Tuning a nanobody against a YbgC/FadM thioesterase

The starting design is a nanobody that rests its three CDR loops and part of its framework against a YbgC/FadM family acyl-CoA thioesterase from Actinomycetota. All structures and binding effects here are model predictions, and experiments might show otherwise.

Target sequence: MAPLRWTFRVRYHECDPQGIVFNAHYVTYFDMTVAEMMREAFPEGGYFGMIETHGVDFVVAELNVRFLASARYDDELELAAEITAVGTTSMQIKVTASRAGELLAEGALRYVWVDAKTWKKTPIPETVLAALEPFRGA

Starting nanobody: EVKLVESGGGLVQPGGSLRLSCAASGSISSLYSIGWYRQTPGKQRDLVADISMFGLKVYGDSVKGRFTISRDNTKNTVYLQMNSLKPEDTAVYYCYGFGKGQEDYWGQGTQVTVSS

Here is the predicted structure of the unmutated complex.
């Protein structure tokens, strides 16, 4: 068990003139964190390698975000992501963004898995589930 | 090591449309996201639109409903369709890519001018 943990530093262009991060960027930060999870789960090409090898893709079906406190220019953000539920064709991931232990935002993302060619819902392949198992929460 | 080249800027009347293109050279799989920022003289660059590697799109508040970002992975190109243009949309538009090594990639910029 482990949440995927990842850090990055807030850049100037993500902020308003007072140096406060625009809320829209938290969505992007969560998405980047899921991208890092896919990079670790699929070492040969990450997300795109998964598509090529397994013939599946996923799309965001639902996104809920709670904004609790503001990030600022040059903050080092700690992102943590874990898979909280897996269905036949669906997957839920919780992502948090923190600064020095202070929770700034949290997101819940629900994904639907599809066949990469037909775009119809498809069961998550067992090989893909195995690759994602290390990122499932307890 | 991605290079971004914008095209499609120009002069247009209010209410008109333009389509910007950003061609990426190098490995597009090395980006978390790619999108557009704009800048007027004396102001900071503002988010216009961004599209993630998973296709999640975000827009600046002033352009929602009027601009649409799209991505063609087979051509390594991102498009910004700008409809219902206003004089306040006049700016230099920069293609921006955020690399997985946390690098910022900026294009040279293309001027969009909305004036009657």
């Amino acid at each position: 068990m482990a949440p995927l943990r990842w850090t990055f530093r807030v850049r100037y262009h993500e902020c308003d003139p007072q140096g406060i991060v625009f809320n829209a960027h938290y969505v992007t930060y969560f998405d980047m964190t899921v991208a890092e999870m896919m990079r670790e789960a699929f070492p040969e090409g990450g997300y795109f390698g998964m598509i090529e090898t397994h013939g599946v893709d996923f799309v965001v079906a639902e996104l809920n975000v709670r904004f609790l406190a503001s990030a600022r220019y040059d903050d080092e953000l700690e992102l943590a992501a874990e898979i909280t539920a897996v269905g036949t064709t669906s997957m839920q991931i919780k992502v948090t963004a923190s600064r020095a232990g202070e929770l700034l935002a949290e997101g819940a993302l629900r994904y639907v898995w599809v066949d990469a060619k037909t775009w119809k819902k498809t069961p998550i392949p067992e090989t893909v589930l195995a690759a994602l198992e290390p990122f499932r929460g307890a | 090591e991605v290079k971004l080249v914008e095209s499609g800027g120009g002069l247009v009347q209010p209410g008109g449309s333009l389509r910007l293109s950003c061609a990426a050279s190098g490995s597009i799989s090395s980006l978390y996201s790619i999108g557009w920022y704009r800048q007027t003289p004396g102001k900071q660059r503002d988010l216009v639109a961004d599209i993630s590697m998973f296709g999640l799109k975000v827009y600046g508040d002033s352009v929602k409903g009027r601009f649409t970002i799209s991505r063609d992975n087979t051509k390594n190109t991102v498009y910004l369709q700008m409809n219902s243009l206003k004089p306040e949309d006049t700016a230099v538009y920069y293609c921006y890519g955020f690399g997985k090594g946390q690098e910022d990639y900026w294009g040279q910029g293309t001027q969009v001018t909305v004036s009657s």

Numbering is sequential along each chain, not by an antibody scheme. CDR1 and CDR2 cover a mostly helical surface around the target's Asp31, Met32 and Tyr47, while CDR3 and nearby framework meet its Phe8, Arg11 and His13. Each step mutates the parent sequence, meaning the best nanobody so far.

Step 1 is S29K, in CDR1, where serine touches the target's Phe48. The predicted verdict is stabilizing for binding. Lysine keeps that contact, perhaps laying its flexible carbon chain along the ring, and joins the parent sequence.

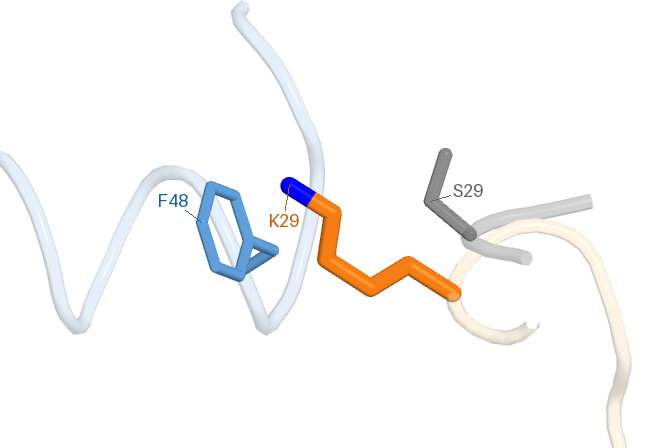
S29K beside target Phe48, with the old side chain gray, the new one orange and target residues blue. Here and below, any dashes link polar atoms that lie close in one sampled model; a bond that most other predictions lack is treated as absent in the text.

Step 2 pairs Y32L with F98L. Tyr32 in CDR1 lies against the target's Trp6, Met32, Ala35 and Glu36, hydrogen bonding to the last, while Phe98 in CDR3 meets target Phe8, Arg11 and Met32. Benchmarked against the parent sequence, the variant ranks far lower for predicted binding. No reliable pose emerges. Leucine cannot make tyrosine's hydrogen bond, which may contribute.

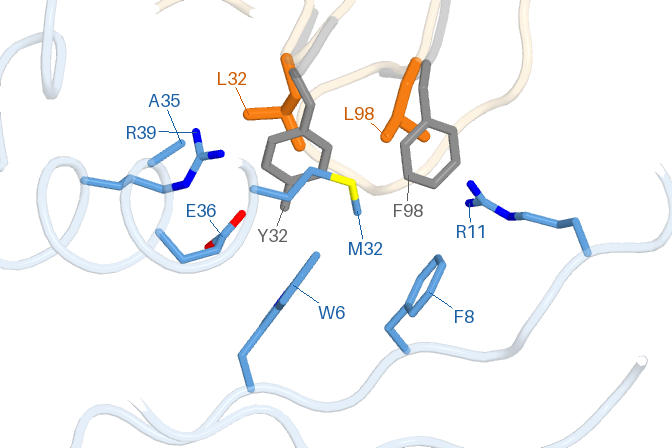
Y32L and F98L near target Trp6, Phe8, Met32 and Glu36.

Step 3, K29W, replaces the lysine resting on target Phe48. Following this mutation, the nanobody is expected to bind less tightly. Tryptophan touches the same residue, so the contacts do not explain the decline. Lys29 stays.

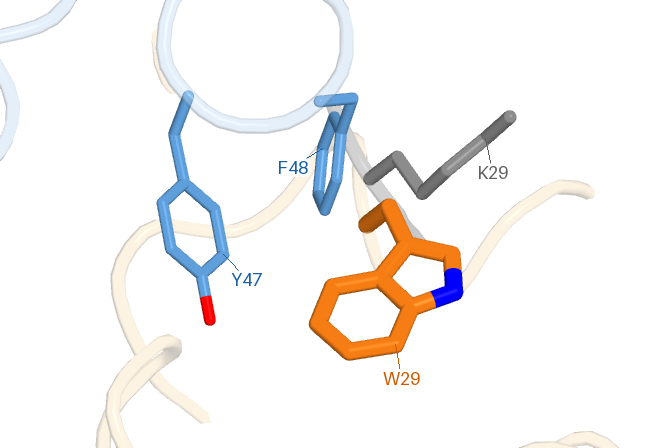
K29W beside target Tyr47 and Phe48.

Step 4 combines S33G and Y96D. Ser33 in CDR1 has no steady partner, whereas Tyr96 in CDR3 packs against and hydrogen bonds to target His13. The variant shows poorer predicted binding. Glycine remains unengaged, and aspartate only grazes target Arg11 and His13. The lost ring is a plausible cause, though glycine could also loosen its loop.

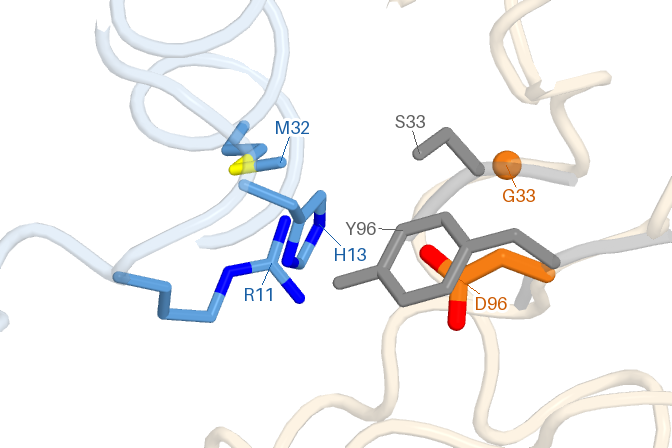
S33G and Y96D with target Arg11, His13 and Met32.

Step 5 makes L56H and V58F in CDR2. Both original residues touch target Val27, and Leu56 also meets Asp31. The short version of the prediction is likely worse binding. The new rings keep the same partners, leaving the cause unclear, and neither is retained.

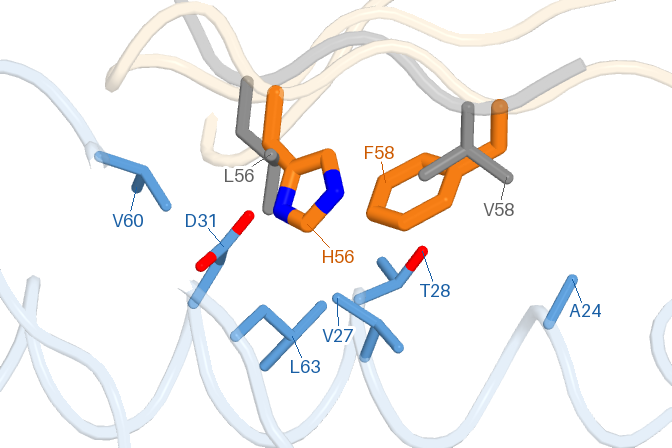
L56H and V58F near target Val27 and Asp31.

Step 6 brings F98Y and Q102Y to CDR3. Phe98 sits against target Phe8, Arg11 and Met32, while Gln102 hydrogen bonds with Arg11 and the backbone of Thr7. The computed call is that binding is sharply down. The complex has no dependable pose. Added bulk or the loss of glutamine's amide might be responsible.

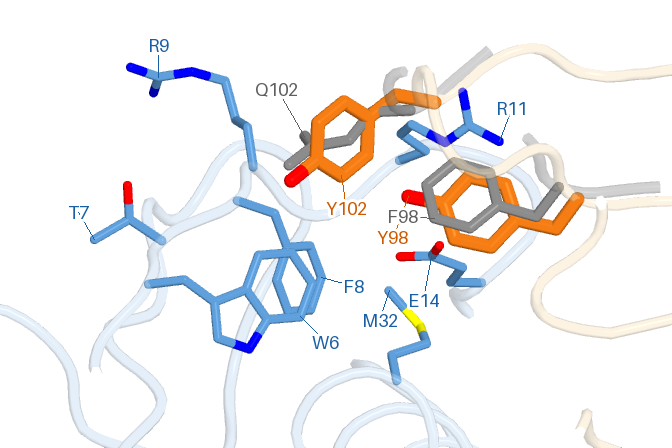
F98Y and Q102Y near target Thr7, Phe8, Arg11 and Met32.

Step 7 is L56K, replacing the leucine against target Val27 and Asp31. The predicted verdict is strongly destabilizing for binding, and the nanobody cannot be placed with confidence. Although a nearby aspartate might seem to invite lysine, this position probably needs nonpolar packing more than charge.

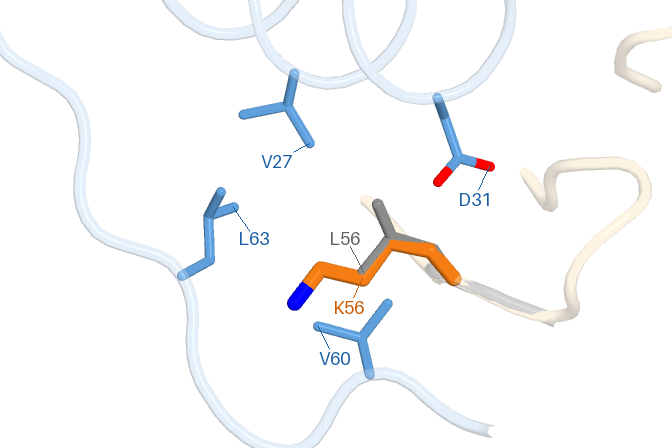
L56K laid onto the parent pose, near target Val27, Asp31 and Val60.

Step 8 pairs Y32W with F98T, changing the residues that share target Met32 and reach toward Glu36 and Arg11, respectively. Against the parent sequence, the variant ranks far lower for modelled binding. Its pose is uncertain. Tryptophan may not reproduce tyrosine's fit, and threonine offers little nonpolar surface, but their effects cannot be separated.

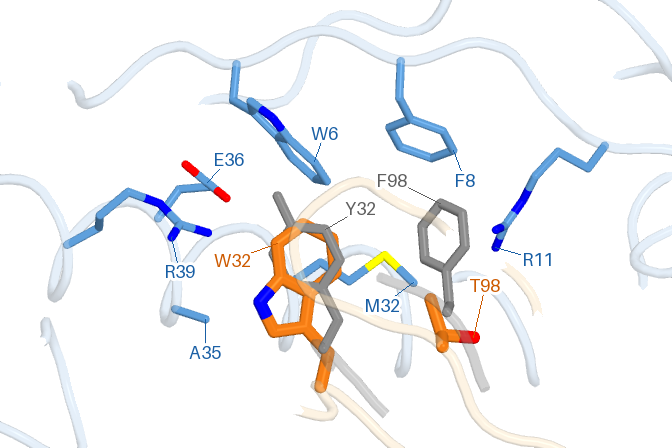
Y32W and F98T near target Trp6, Arg11, Met32 and Glu36.

Step 9 combines F54K and F98V. Phe54 in CDR2 nestles among target Asp31, Val34, Ala35, Tyr47 and Phe58, and Phe98 spans target Phe8, Arg11 and Met32. With these mutations, the nanobody should bind much less tightly, according to the prediction. Lysine gains hydrogen bonds and a salt bridge to target Asp57 but leaves Val34 and Ala35, while valine keeps only Met32. The polar gains apparently cannot repay the lost packing.

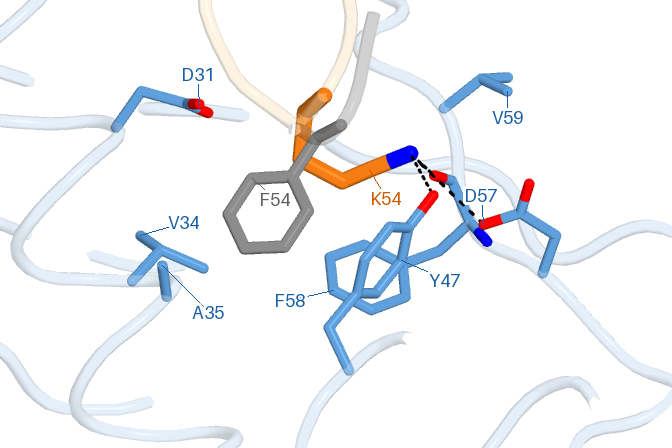
F54K among target Asp31, Tyr47, Asp57 and Phe58.

Step 10 makes F54L and F98L, at the same sites in the hydrophobic pocket and beside target Met32. The variant shows better predicted binding, and both mutations enter the parent sequence. Leu54 keeps the pocket contacts, and Leu98 holds target Arg11 and Met32. Leucine may fit more comfortably, though neither mutation can take sole credit. Since Leu98 is tolerated here, Y32L becomes the likelier problem in step 2.

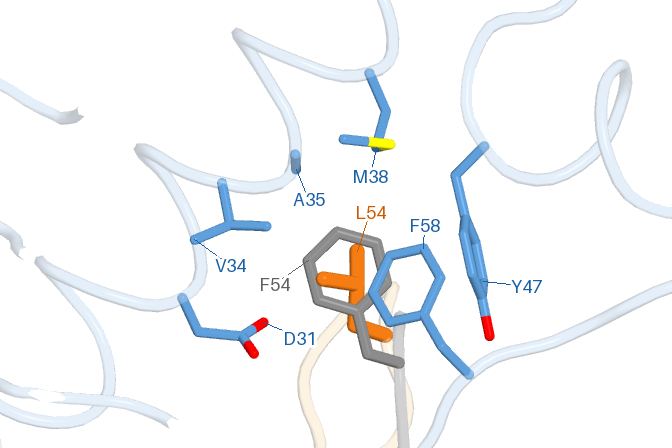
F54L among target Val34, Ala35, Tyr47 and Phe58.

Step 11 is Y32S with L54A. Tyr32 touches target Trp6 and Met32 and bonds to Glu36, while Leu54 occupies the pocket by target Tyr47. In short, predicted binding is likely much worse. No convincing pose remains, plausibly because both mutations strip away packing surface.

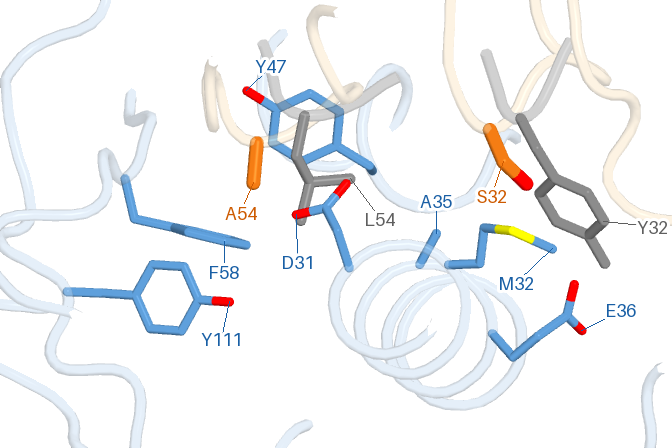
Y32S and L54A near target Met32, Glu36, Tyr47 and Phe58.

Step 12 pairs S52K with L54I. Ser52 in CDR2 hydrogen bonds to target Asp31, beside the pocket holding Leu54. The call from the prediction is that binding is far down. Lysine bonds to target Thr28 instead, forming no salt bridge with Asp31, and isoleucine misses target Ala35. A long side chain may crowd this junction.

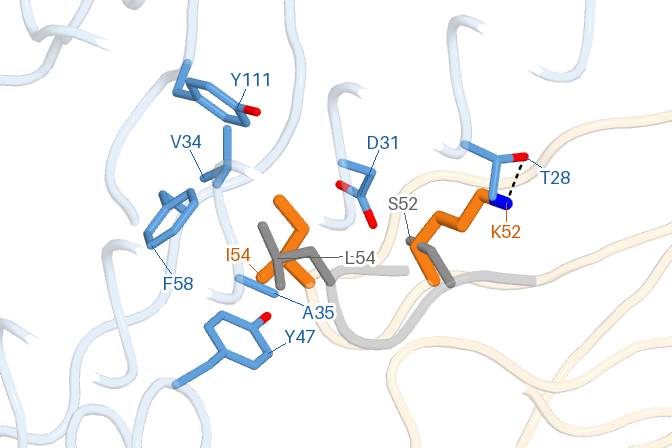
S52K and L54I near target Thr28, Asp31 and Ala35.

Step 13 makes L56A and L98P. In the current parent, Leu56 touches target Val27, Asp31 and Val60, and Leu98 touches Arg11 and Met32. The computed verdict is heavily destabilizing for binding. Alanine scarcely reaches the target, and proline retains only Met32. Both lose packing, and proline may also distort CDR3.

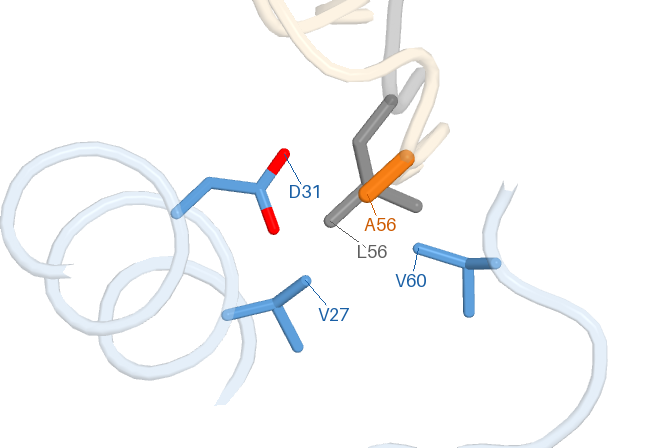
L56A beside target Val27, Asp31 and Val60.

Step 14 combines L54A, in the pocket, with D104E, at the CDR3 aspartate that forms a salt bridge to target Arg11. Compared with the parent sequence, the variant ranks far lower for predicted binding. Alanine touches only target Tyr47. Glutamate brushes Arg11 and hydrogen bonds to target His13, but the salt bridge is gone. Either loss could matter.

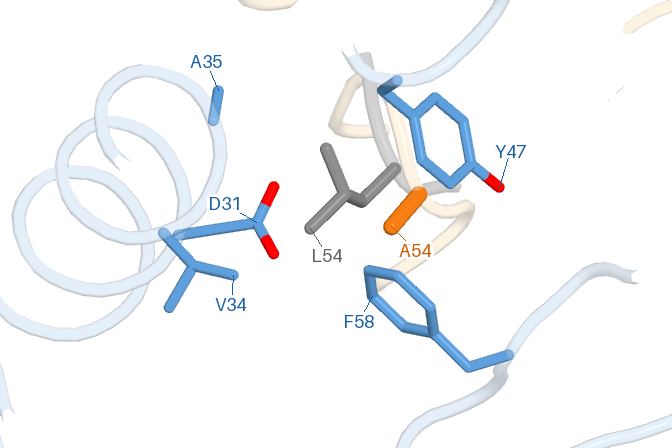
L54A among target Val34, Ala35, Tyr47 and Phe58.

Step 15 is Y32N with Q102M. Tyr32 hydrogen bonds to target Glu36, while Gln102 bonds to the target's Thr7 backbone and touches Phe8. Following these mutations, the nanobody is expected to bind far less tightly. There is no trustworthy pose. Asparagine probably lacks tyrosine's reach, and methionine lacks glutamine's amide.

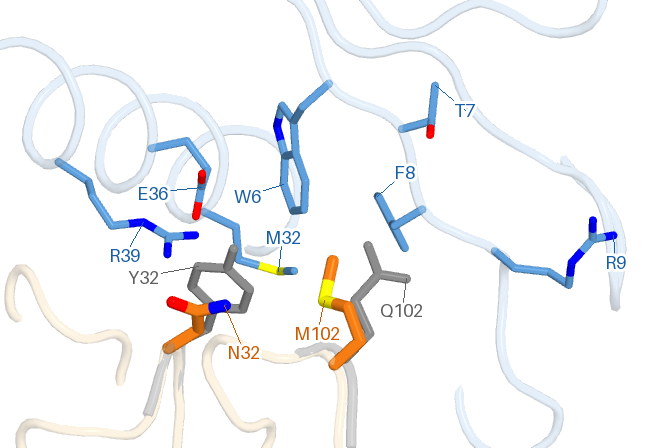
Y32N and Q102M laid onto the parent pose, near target Thr7, Phe8 and Glu36.

Step 16 makes L54I alone, where leucine contacts target Asp31, Val34, Ala35, Tyr47 and Phe58. The variant shows poorer modelled binding. The partners are unchanged, so the reason may be shape, since isoleucine branches closer to the backbone. The steeper fall in step 12 suggests that S52K added a cost of its own.

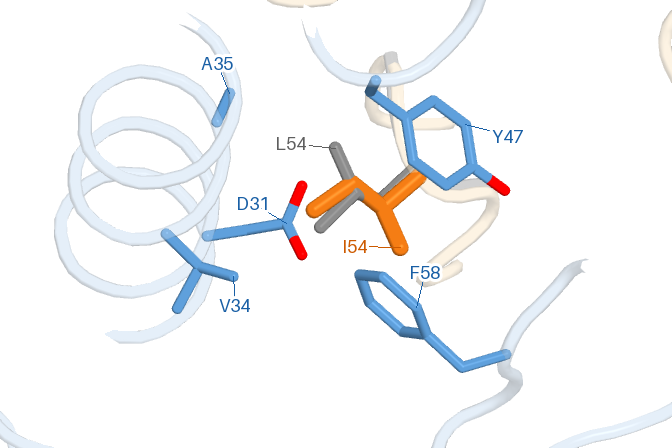
L54I among target Val34, Ala35, Tyr47 and Phe58.

Step 17 pairs S33H with V58Y. Ser33 only skims target Thr28, and Val58 rests on target Val27. The short version is likely better predicted binding, and both mutations are kept. Histidine packs against target Thr28 and Met32, and tyrosine shifts to Ala24. Elsewhere, Leu98 reaches target Phe8 and Gln102 bonds to Arg11, while some framework contacts fade. The larger side chains may fill unused space, though their separate contributions are unknown.

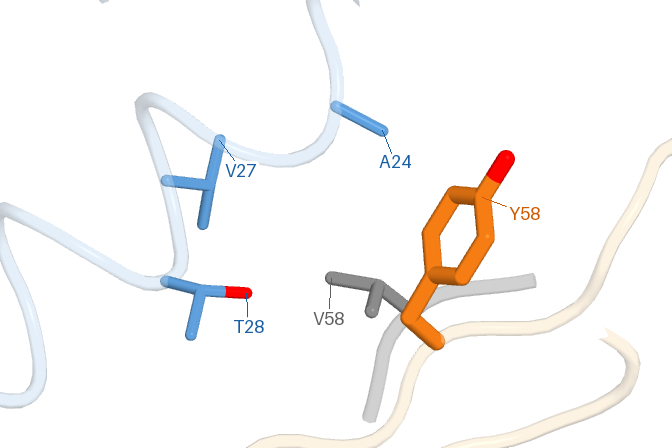
V58Y near target Ala24, Val27 and Thr28.

The best design carries S29K, S33H, F54L, V58Y and F98L. It has a confidently modelled interface and far better predicted binding than the start.

Final nanobody: EVKLVESGGGLVQPGGSLRLSCAASGSIKSLYHIGWYRQTPGKQRDLVADISMLGLKYYGDSVKGRFTISRDNTKNTVYLQMNSLKPEDTAVYYCYGLGKGQEDYWGQGTQVTVSS

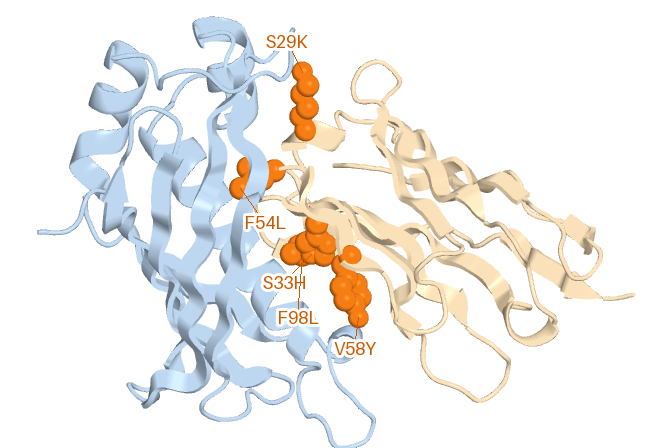
The final complex, with the target pale blue, the nanobody pale orange and mutated side chains as orange spheres.

For this target, the predictions favor well-fitted nonpolar side chains among precisely placed polar ones. Leucine suits binder position 54, in the pocket by target Val34 and Tyr47, position 56, by Val60, and position 98, by Phe8 and Met32. They also favor keeping the binder's Tyr32 against target Glu36, Ser52 against Asp31, Tyr96 against His13, Gln102 against Thr7 and Asp104 against Arg11, although these were changed only in pairs. Lys29 is preferred beside target Phe48, and His33 with Tyr58 extends the packing along the helical surface.

The predictions argue against lysine at binder positions 52, 54 and 56, isoleucine at 54 and tryptophan at 29. They also discourage replacing Tyr32, shrinking the leucines, or trading hydrophobic packing for a charge merely because an opposite charge lies nearby.